# Trial notes: a nanobody against an integrase catalytic domain

Target, an integrase catalytic domain-containing protein from Lactobacillales (possibly one domain of it): MIHRDFFAPMPNMKWHTDITEFHLNGEKLYLSPILDGCGGDIVSYSISRHPDMDLVMTMLDKAFVKETALNNCTFHTDQGCQYQSPQYQRALKLQGITQSMSRKGNSMDDDLMENFFGLLKTEMFYDQEYKYHSLQELTQAIKEYIEYYNEERIKSRLKGLTPKEYRNQASINPVF

Starting binder, a nanobody of 112 residues: EVQLVESGGGLVQAGGSLRLSCVASGIISADAYLAWYRQPPGNERDWVATIIGDLIRYADSVKGRFTVSRDNAKNTLYLQMNSLEPEDTATYYCWDDDLFIWGQGTLVTVSS

Folding the sequences together gives this model.
């Protein structure tokens, strides 16, 4: 596979978000994370039974408490209705974030989120649904996976660093 | 296992004030995402206010009239409601997004 340059040279320059669905025993749960293009760490996320504006606004609230210098950040999404809403766009504008939206199927930036969702579901959800007896249990498992992914999961692309370690290193020594 | 318990609801005349409390049975992180929601009779649950760290955000319908706060030492979330209107009549719920739990709710009725 040709190595694609999805990564930004330092944190908070390129963010990605999308919503994924989990189907468990006739019920649905939605995950909306922010993925940083520097090391692929998950900056923030929200989980809800409803794929509405509250889902994405909760995600943003969590991110904006943690990150305050975002005026050089481009925040990439597909063309979902949540990302086209004035509420979402005003929230980004207040932080100085540049919004970017791809056409469906036409952006290599969408691959970062697809890879993360695929990894998450393969490692904790597919063929393991029987482990989860409620949406609350599934929610807890997703939270534990993201903590593991950020803090403990080593990636060869990151030369043996976790996403969080790579983010911290790039903050000091950007890779241009 | 942490539980959230709301209190302070009741009947109040329009223009009046109420202070709601939400007490957690265990320790809640100072950076926990806490929110108030309300469900008017026969309607869907609506977001009211959020507090996380130093960030506070309000729904447009309550901005300037409602104030959210927290006391980390008491594991308590508050909602001060002033200038109440009949449209504020609802069951009010607290929400902890980090623990993914709701309180049981407290009814507020605003008479005209």
């Amino acid at each position: 596979m040709i190595h694609r340059d999805f990564f930004a040279p330092m944190p908070n320059m390129k963010w990605h978000t999308d919503i994924t669905e989990f189907h468990l025993n006739g019920e649905k749960l939605y995950l909306s994370p922010i993925l940083d293009g520097c090391g692929g760490d998950i900056v923030s996320y929200s989980i809800s039974r409803h794929p509405d504006m509250d889902l994405v606004m909760t995600m943003l609230d969590k991110a904006f408490v943690k990150e305050t210098a975002l005026n050089n950040c481009t925040f990439h999404t597909d063309q979902g209705c949540q990302y086209q809403s004035p509420q979402y766009q005003r929230a980004l504008k207040l932080q100085g974030i540049t919004q970017s939206m791809s056409r469906k199927g036409n952006s290599m930036d969408d691959d970062l989120m697809e890879n993360f969702f695929g990894l998450l579901k393969t490692e904790m959800f597919y063929d393991q649904e029987y482990k989860y007896h409620s949406l609350q249990e599934l929610t807890q498992a997703i939270k534990e996976y993201i903590e593991y992914y950020n803090e403990e999961r080593i990636k060869s692309r990151l030369k043996g660093l976790t996403p969080k370690e790579y983010r911290n290193q790039a903050s000091i020594n950007p890779v241009f | 296992e942490v539980q959230l318990v709301e209190s302070g609801g009741g009947l109040v005349q329009a223009g009046g004030s109420l202070r709601l409390s939400c007490v957690a049975s265990g320790i809640i992180s100072a950076d926990a995402y806490l929110a108030w929601y309300r469900q008017p009779p026969g309607n869907e649950r609506d977001w009211v206010a959020t507090i996380i760290g130093d960030l506070i955000r309000y729904a447009d319908s309550v901005k300037g009239r409602f104030t959210v706060s927290r006391d980390n030492a008491k594991n308590t979330l508050y909602l001060q409601m002033n200038s109440l209107e009949p449209e504020d009549t609802a069951t009010y719920y607290c929400w902890d997004d980090d623990l993914f739990i709701w309180g049981q709710g407290t009814l507020v009725t605003v008479s005209s």

## The site and the starting interface

Integrase catalytic domains belong to enzymes that join one DNA to another. Residues here are numbered sequentially along each chain, not by an antibody scheme. Every structure and every binding outcome below was computed; nothing was measured at the bench.

The starting nanobody was modelled against a mostly helical surface. One target helix supplied Met57, Thr58, Asp61, Lys62 and Val65, a second supplied Thr139 and Lys143, and a strand added Ile47. From the binder's CDR1, Tyr33 hydrogen-bonded to Thr58 and Asp61 and lay against both, as well as Lys62. In CDR2, Ile52 and Leu55 covered Val65 along with Lys62 and Asp61 respectively, while Arg57 formed a salt bridge with Asp61 and rested on Met57. In CDR3, Asp97 and Asp98 paired with Lys62 and made backbone hydrogen bonds to Lys143, and Phe100 sat against Ile47 and Thr139.

## Trial 1: Tyr33→Phe with Leu55→Ser

This trial removed the hydroxyl of binder Tyr33 and replaced greasy Leu55 with small, polar serine. The pair is predicted to be deleterious, so the starting design remained the current lead. Tyr33 had hydrogen-bonded to target Thr58 and Asp61, and Leu55 had covered Asp61 and Val65. The model could not place the variant reliably, so its new contacts are unknown. Phenylalanine cannot make the tyrosine's hydroxyl hydrogen bonds and serine offers less greasy surface, but the trial did not separate the two losses.

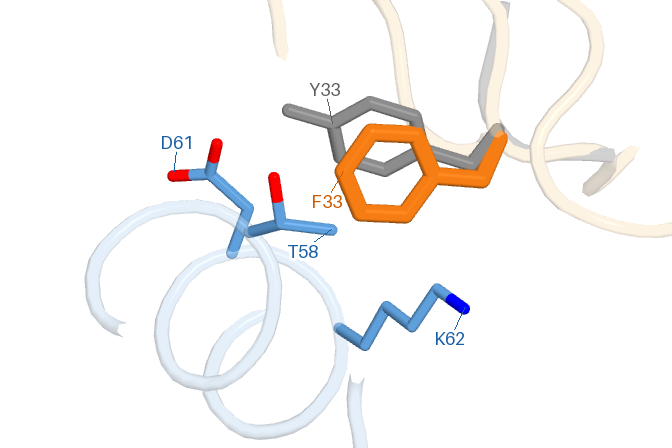
Tyr33→Phe laid onto the earlier design's pose, with the old side chain gray, the new one orange, and target Thr58, Asp61 and Lys62 blue. The close-ups each come from a single predicted structure, whose polar contacts are dashed; the text counts only contacts that most of the models share.

## Trial 2: Leu99→Lys

Here a greasy CDR3 residue became a long, positively charged one. The swap is predicted to be deleterious, and the current lead stood. Leu99 had only grazed target Gln136 and Lys143, and the lysine variant had no dependable modelled position. A positive charge near Lys143 might be unwelcome, but the contacts do not establish that.

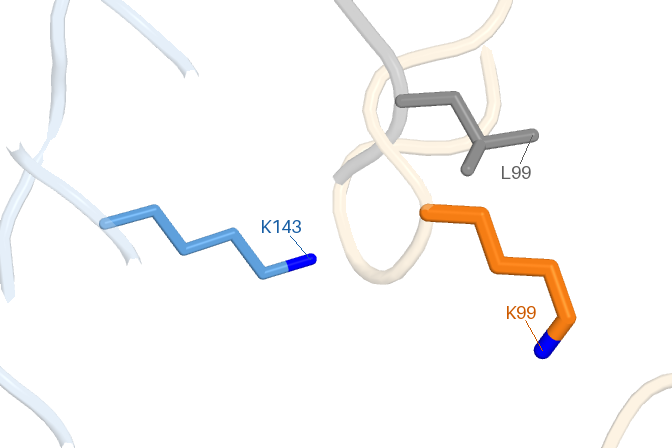
Leu99→Lys, shown with target Lys143.

## Trial 3: Ile52→Val with Phe100→Leu

Both swaps kept a greasy side chain but made it smaller, one in CDR2 and one in CDR3. Together they are predicted to be deleterious, and the lead did not change. Ile52 had covered target Lys62 and Val65; Phe100 had met Ile47 and Thr139. No trustworthy pose came back for the pair. Lost bulk, and at position 100 a lost aromatic ring, may have contributed, but neither swap can be blamed alone.

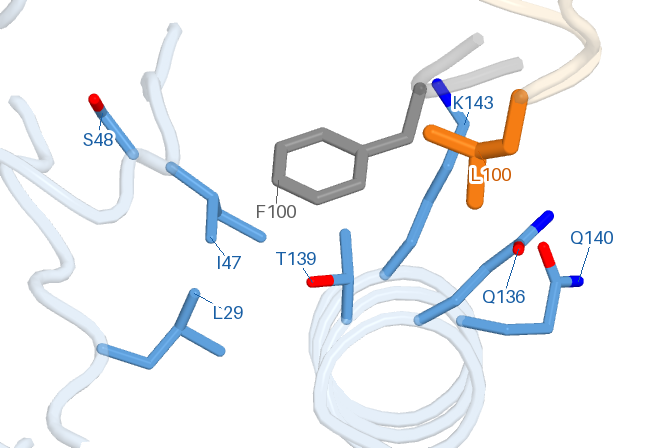
Phe100→Leu, shown with target residues including Leu29, Ile47, Gln136 and Thr139.

## Trial 4: Gly53→Leu

This swap gave a bare CDR2 position a greasy side chain. It is predicted to be strongly beneficial, and Leu53 was carried forward in the new current lead. Glycine had made no lasting contact with the target, whereas leucine settled against Val65. Asp97 no longer lay against Lys62, although its salt bridge was not listed as lost. The added greasy contact with Val65 probably outweighed that change.

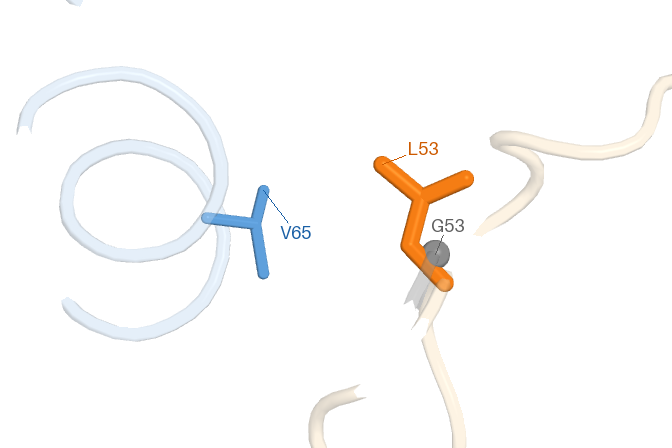
Gly53→Leu, shown with target Val65.

## Trial 5: Tyr33→His

Next, tyrosine in CDR1 gave way to the smaller ring of histidine. Against the Leu53 lead, the swap is predicted to be strongly deleterious, and it was dropped. Tyr33 had joined hydrogen bonds to target Thr58 and Asp61 with broad contact that also took in Lys62. The histidine could not be placed with confidence. Its smaller, more polar ring was probably a poor stand-in for tyrosine.

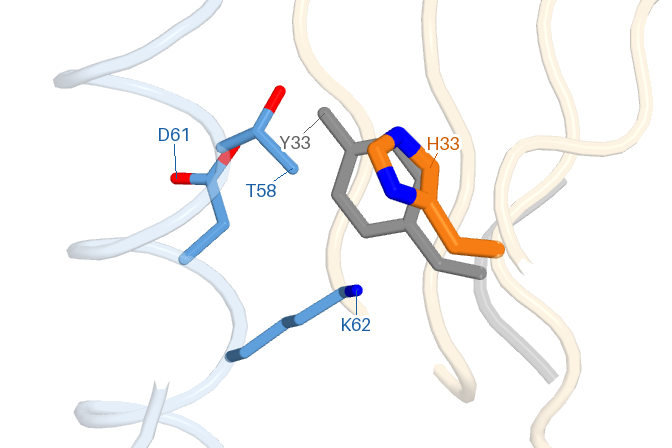
Tyr33→His, shown with target Thr58, Asp61 and Lys62.

## Trial 6: Ala30→Asp with Phe100→Trp

One swap put a negative charge in CDR1; the other enlarged the aromatic ring in CDR3. The pair is predicted to be strongly beneficial, so Asp30 and Trp100 joined Leu53 in the current lead. Position 30 had no steady target contact before or after. In the previous lead Phe100 had touched Gln136 and Thr139; Trp100 reached Leu29, Ile47, Leu135, Gln136 and Thr139, and its side chain hydrogen-bonded to the backbone of Ile47. Asp97 also regained its contact with Lys62. Tryptophan's larger surface plausibly helped, but this trial alone could not divide the credit.

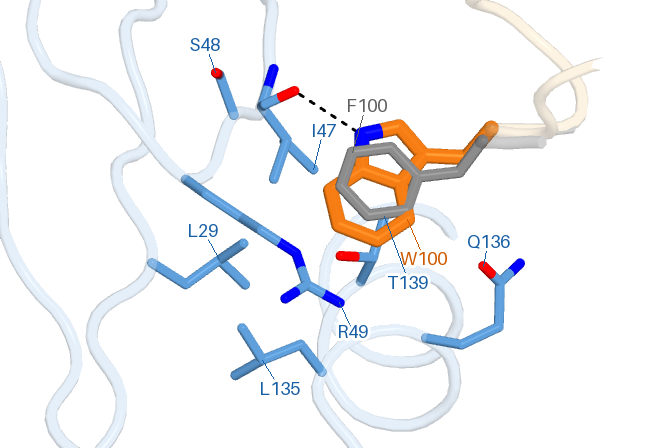
Phe100→Trp, shown with target residues including Leu29, Ile47, Leu135, Gln136 and Thr139.

## Trial 7: Asp98→Ser

This swap exchanged an acid in CDR3 for a small, neutral side chain. It is predicted to be deleterious, and Asp98 stayed in the lead. The residue's backbone hydrogen bond to target Lys143 survived, but its salt bridge with Lys62 disappeared. Serine carries no charge to pair with that lysine, which likely explains the cost.

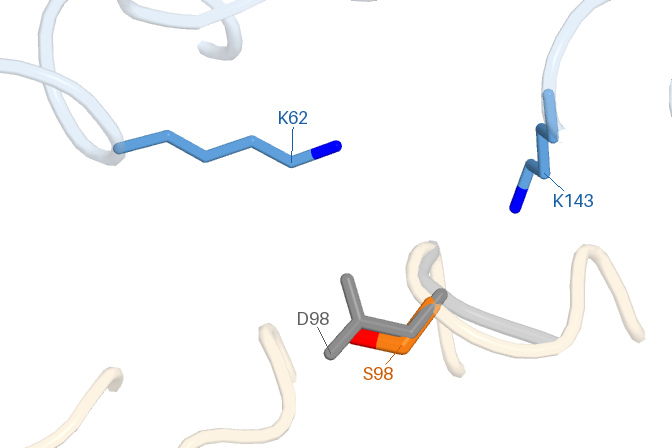
Asp98→Ser, shown with target Lys62 and Lys143.

## Trial 8: Tyr33→Thr with Trp100→Gly

Two aromatic residues were removed at once, one from CDR1 and one from CDR3. The combination is predicted to be strongly deleterious, leaving the lead as it was. Tyr33 had served Thr58, Asp61 and Lys62, while Trp100 had covered the patch around Ile47 and Thr139. The variant's pose was too uncertain to read. Losing so much aromatic surface is a likely reason, with the shares unresolved.

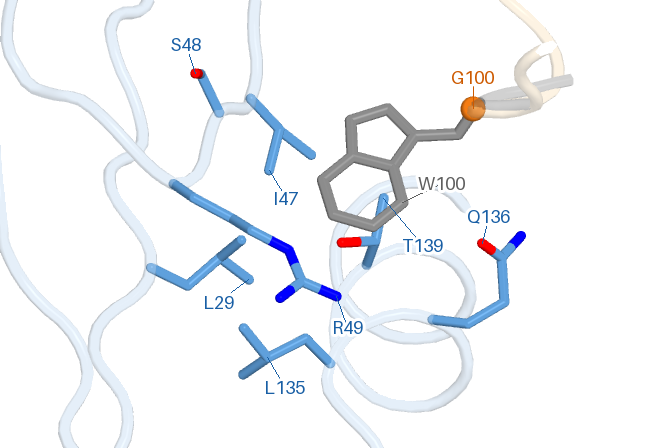
Trp100→Gly laid onto the earlier design's pose, shown with target residues including Leu29, Ile47, Leu135 and Thr139.

## Trial 9: Tyr33→Phe

The hydroxyl at position 33 was removed again, this time with no other swap. The change is predicted to be strongly deleterious, and tyrosine was retained. Phenylalanine still lay against target Thr58, Asp61 and Lys62, but both hydrogen bonds were gone. Trp100 also lost its contact with Leu135. The missing hydroxyl is the likeliest cause, since the ring's own contacts persisted.

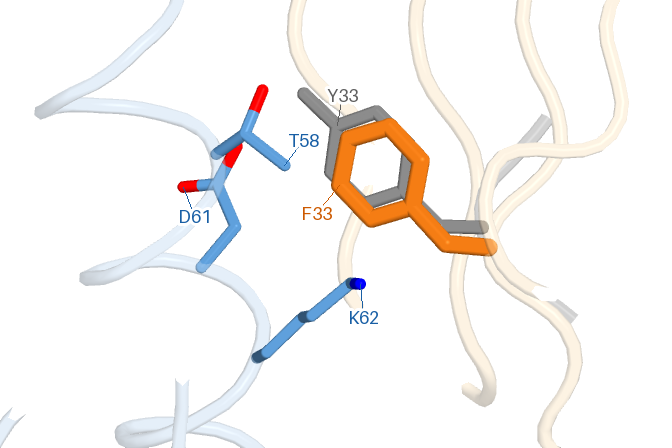
Tyr33→Phe, shown with target Thr58, Asp61 and Lys62.

## Trial 10: Trp100→Phe

This trial put the original phenylalanine back while keeping Asp30 and Leu53. It is predicted to be deleterious, so Trp100 held its place. Phenylalanine still touched target Leu29, Ile47 and Thr139 and picked up Ser48, but it lost Leu135, Gln136 and the hydrogen bond to Ile47's backbone. The smaller ring, which has no polar group, probably could not replace tryptophan in full. This comparison supports Trp100 on its own merits; Asp30 remained untested alone.

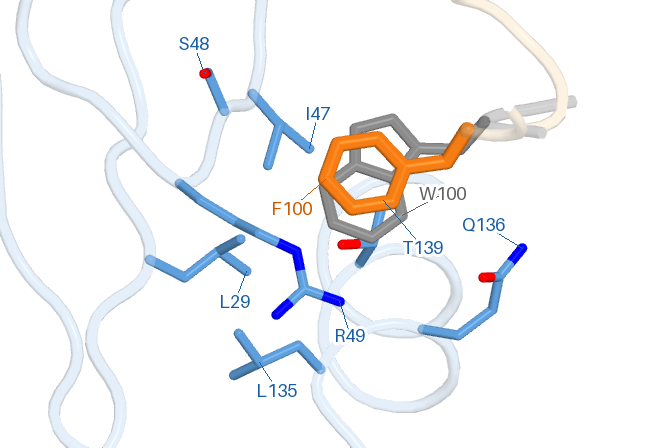
Trp100→Phe, shown with target residues including Leu29, Ile47, Ser48, Leu135 and Gln136.

## Trial 11: Arg57→Gly

In CDR2, a long, positively charged side chain was cut back to nothing. The swap is predicted to be strongly deleterious, and the lead kept its arginine. Arg57 had rested on target Met57 and formed a salt bridge with Asp61; glycine held no steady contact. Tyr33's hydrogen bond to Asp61 vanished too. Loss of the positive charge facing Asp61 is a probable cause.

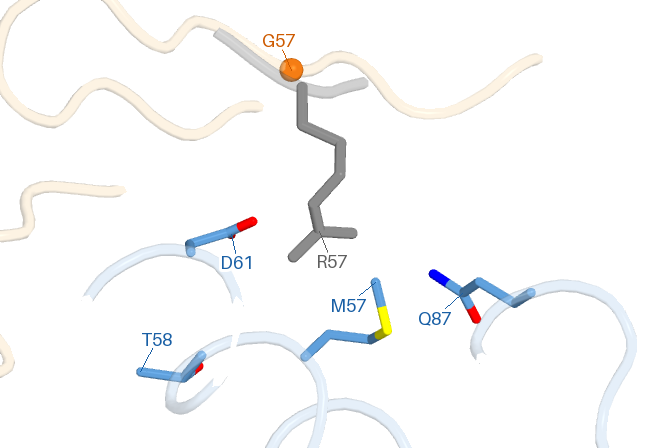
Arg57→Gly, shown with target Met57, Thr58, Asp61 and Gln87.

## Trial 12: Leu99→Lys

The earlier CDR3 swap was repeated, now on the lead carrying Asp30, Leu53 and Trp100. It is predicted to be neutral, and the lead was left unchanged. The backbone of residue 99 hydrogen-bonded to target Gln136 with either side chain, which may be why the exchange mattered little here. The contacts do not explain why the same swap fared worse on the starting design.

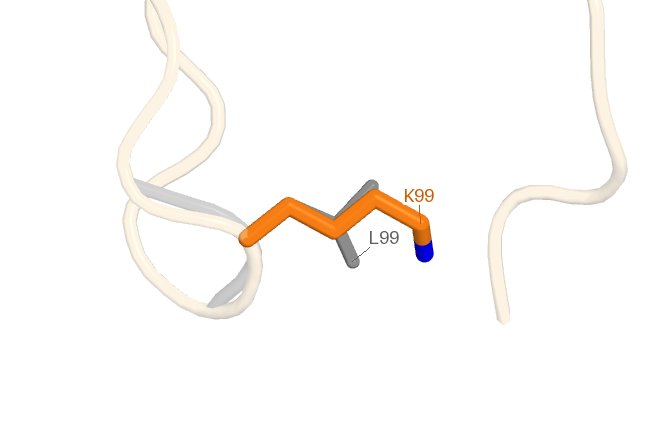
Leu99→Lys, with no target residue close enough to be drawn.

## Trial 13: Tyr33→Asn with Leu55→Arg

A small polar residue replaced the CDR1 tyrosine, and a charged one replaced a greasy CDR2 leucine. The pair is predicted to be strongly deleterious, and neither swap was kept. Tyr33's contacts with Thr58, Asp61 and Lys62, and Leu55's with Asp61 and Val65, had no reliable replacement in the model. Asparagine lacks an aromatic ring, a plausible part of the problem, but the effect of arginine cannot be isolated.

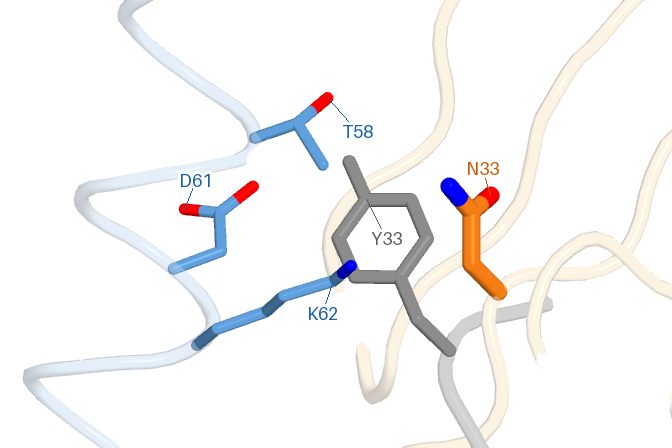
Tyr33→Asn, shown with target Thr58, Asp61 and Lys62.

## Trial 14: Tyr33→His with Leu53→Ile

Histidine returned at position 33, now alongside a greasy swap of similar size in CDR2. Together they are predicted to be strongly deleterious, and the lead held. Leu53 had touched target Val65, but the variant's arrangement was not resolved with confidence. Histidine had already fared badly alone, so it may account for much of the loss; isoleucine's own effect stays unknown.

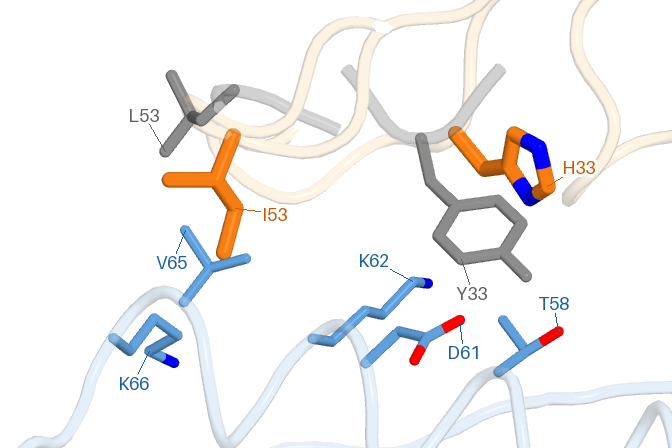
Tyr33→His and Leu53→Ile, shown with target residues including Thr58, Asp61, Lys62 and Val65.

## Trial 15: Tyr33→Thr with Trp100→Ser

Both aromatic residues were again replaced, this time by small polar ones. The result is predicted to be strongly deleterious, so the lead was unaltered. No dependable pose showed what became of the contacts with Thr58 and Asp61 or with the Ile47 patch. Neither new side chain has an aromatic surface, a likely handicap that cannot be apportioned.

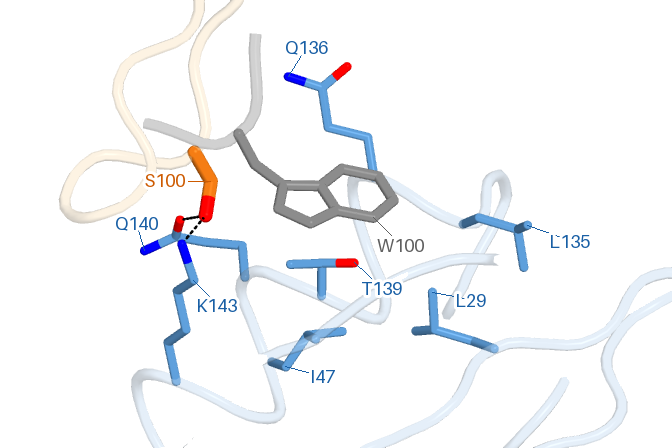
Trp100→Ser, shown with target residues including Leu29, Ile47, Leu135, Gln136 and Thr139.

## Trial 16: Leu53→Phe

This swap put a larger, aromatic side chain at the CDR2 position facing Val65. It is predicted to be deleterious, and leucine stayed. Both side chains touched target Val65, so the listed contacts do not explain the drop. Phenylalanine's extra bulk may have fitted less well.

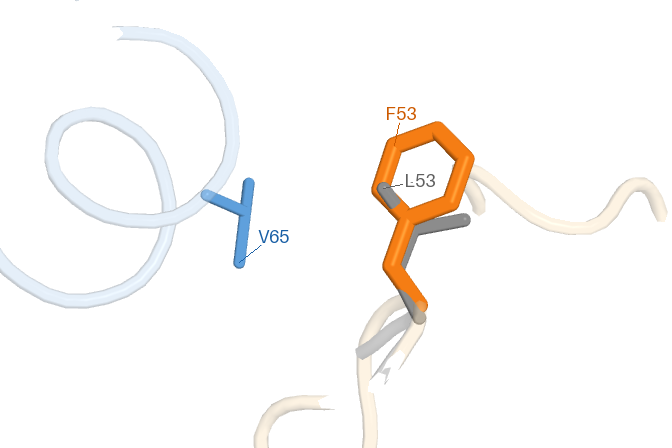
Leu53→Phe, shown with target Val65.

## Trial 17: Leu53→Ala with Arg57→Ile

One CDR2 side chain was shortened and another lost its charge. The pair is predicted to be strongly deleterious, and the lead remained in place. Leu53 had met Val65, while Arg57 had engaged Met57 and Asp61; the variant could not be positioned reliably. Isoleucine cannot form a salt bridge with Asp61, a probable contributor, though alanine's share is unknown.

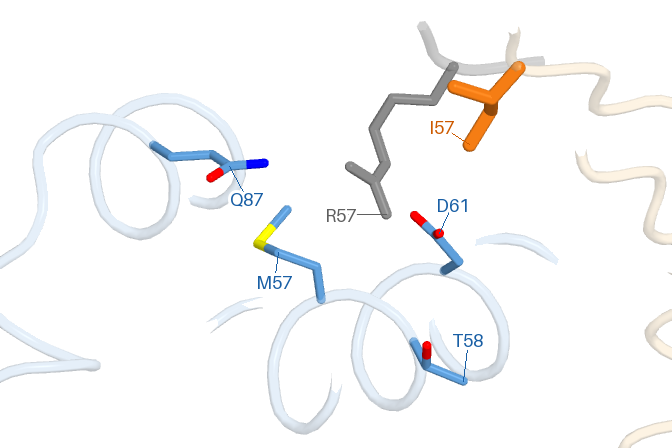
Arg57→Ile, shown with target Met57, Thr58, Asp61 and Gln87.

## Trial 18: Tyr33→Arg

The CDR1 tyrosine was exchanged for a long, positively charged side chain. The swap is predicted to be strongly deleterious, and Tyr33 was kept. Its hydrogen bonds to target Thr58 and Asp61 had no confirmed successor, because the arginine's pose was unreliable. Arginine lacks the aromatic ring, and its charge may sit poorly near Lys62.

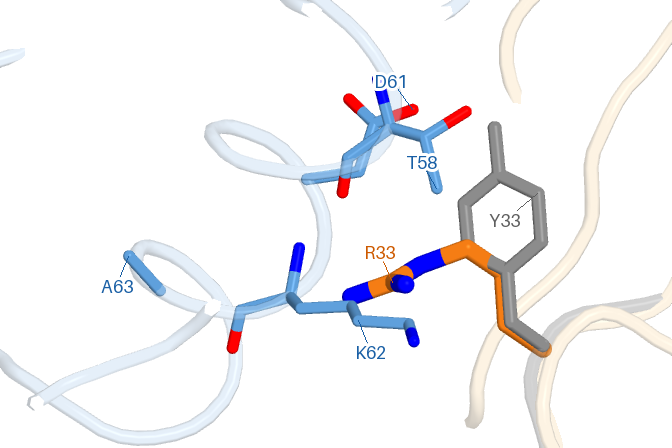
Tyr33→Arg laid onto the earlier design's pose, shown with target residues including Thr58, Asp61 and Lys62.

## The overall best

The best design was the lead set in trial 6, carrying Ala30→Asp, Gly53→Leu and Phe100→Trp. It is predicted to be strongly beneficial relative to the start, with a confidently modelled interface.

Final binder: EVQLVESGGGLVQAGGSLRLSCVASGIISDDAYLAWYRQPPGNERDWVATIILDLIRYADSVKGRFTVSRDNAKNTLYLQMNSLEPEDTATYYCWDDDLWIWGQGTLVTVSS

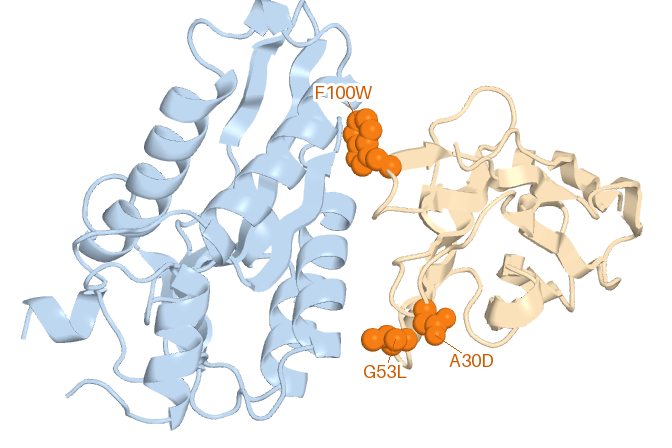
The whole final complex, with the target pale blue, the binder pale orange, and the side chains that differ from the start as orange spheres.

## What this target wants from a binder

The predictions favor a tyrosine at position 33, able both to hydrogen-bond to target Thr58 and Asp61 and to cover Lys62. Phenylalanine, histidine and arginine each fell well short alone; threonine and asparagine failed only in pairs, so their own effects are less certain.

Around that anchor, charges should match. The predictions favor a positive residue at 57 facing Asp61 and an acid at 98 facing Lys62. Asp97 makes similar contacts with Lys62 but was never varied.

Greasy side chains suit Val65. At position 53, leucine was predicted to beat both glycine and phenylalanine, which argues for filling the space without overfilling it. Ile52 and Leu55 touch the same residue and look worth keeping, though they were changed only alongside other swaps.

At position 100, a large aromatic residue is favored over the patch formed by Leu29, Ile47, Leu135, Gln136 and Thr139, with tryptophan ahead of phenylalanine. Glycine and serine were tried there only together with a change at Tyr33.

Two positions call for caution. Lysine at 99 was predicted to hurt one background and leave another unchanged, and Asp30 touched nothing steadily and was never tested apart from Trp100. What to avoid is clearer: removing the Tyr33 hydroxyl, the Arg57 charge or the Asp98 charge.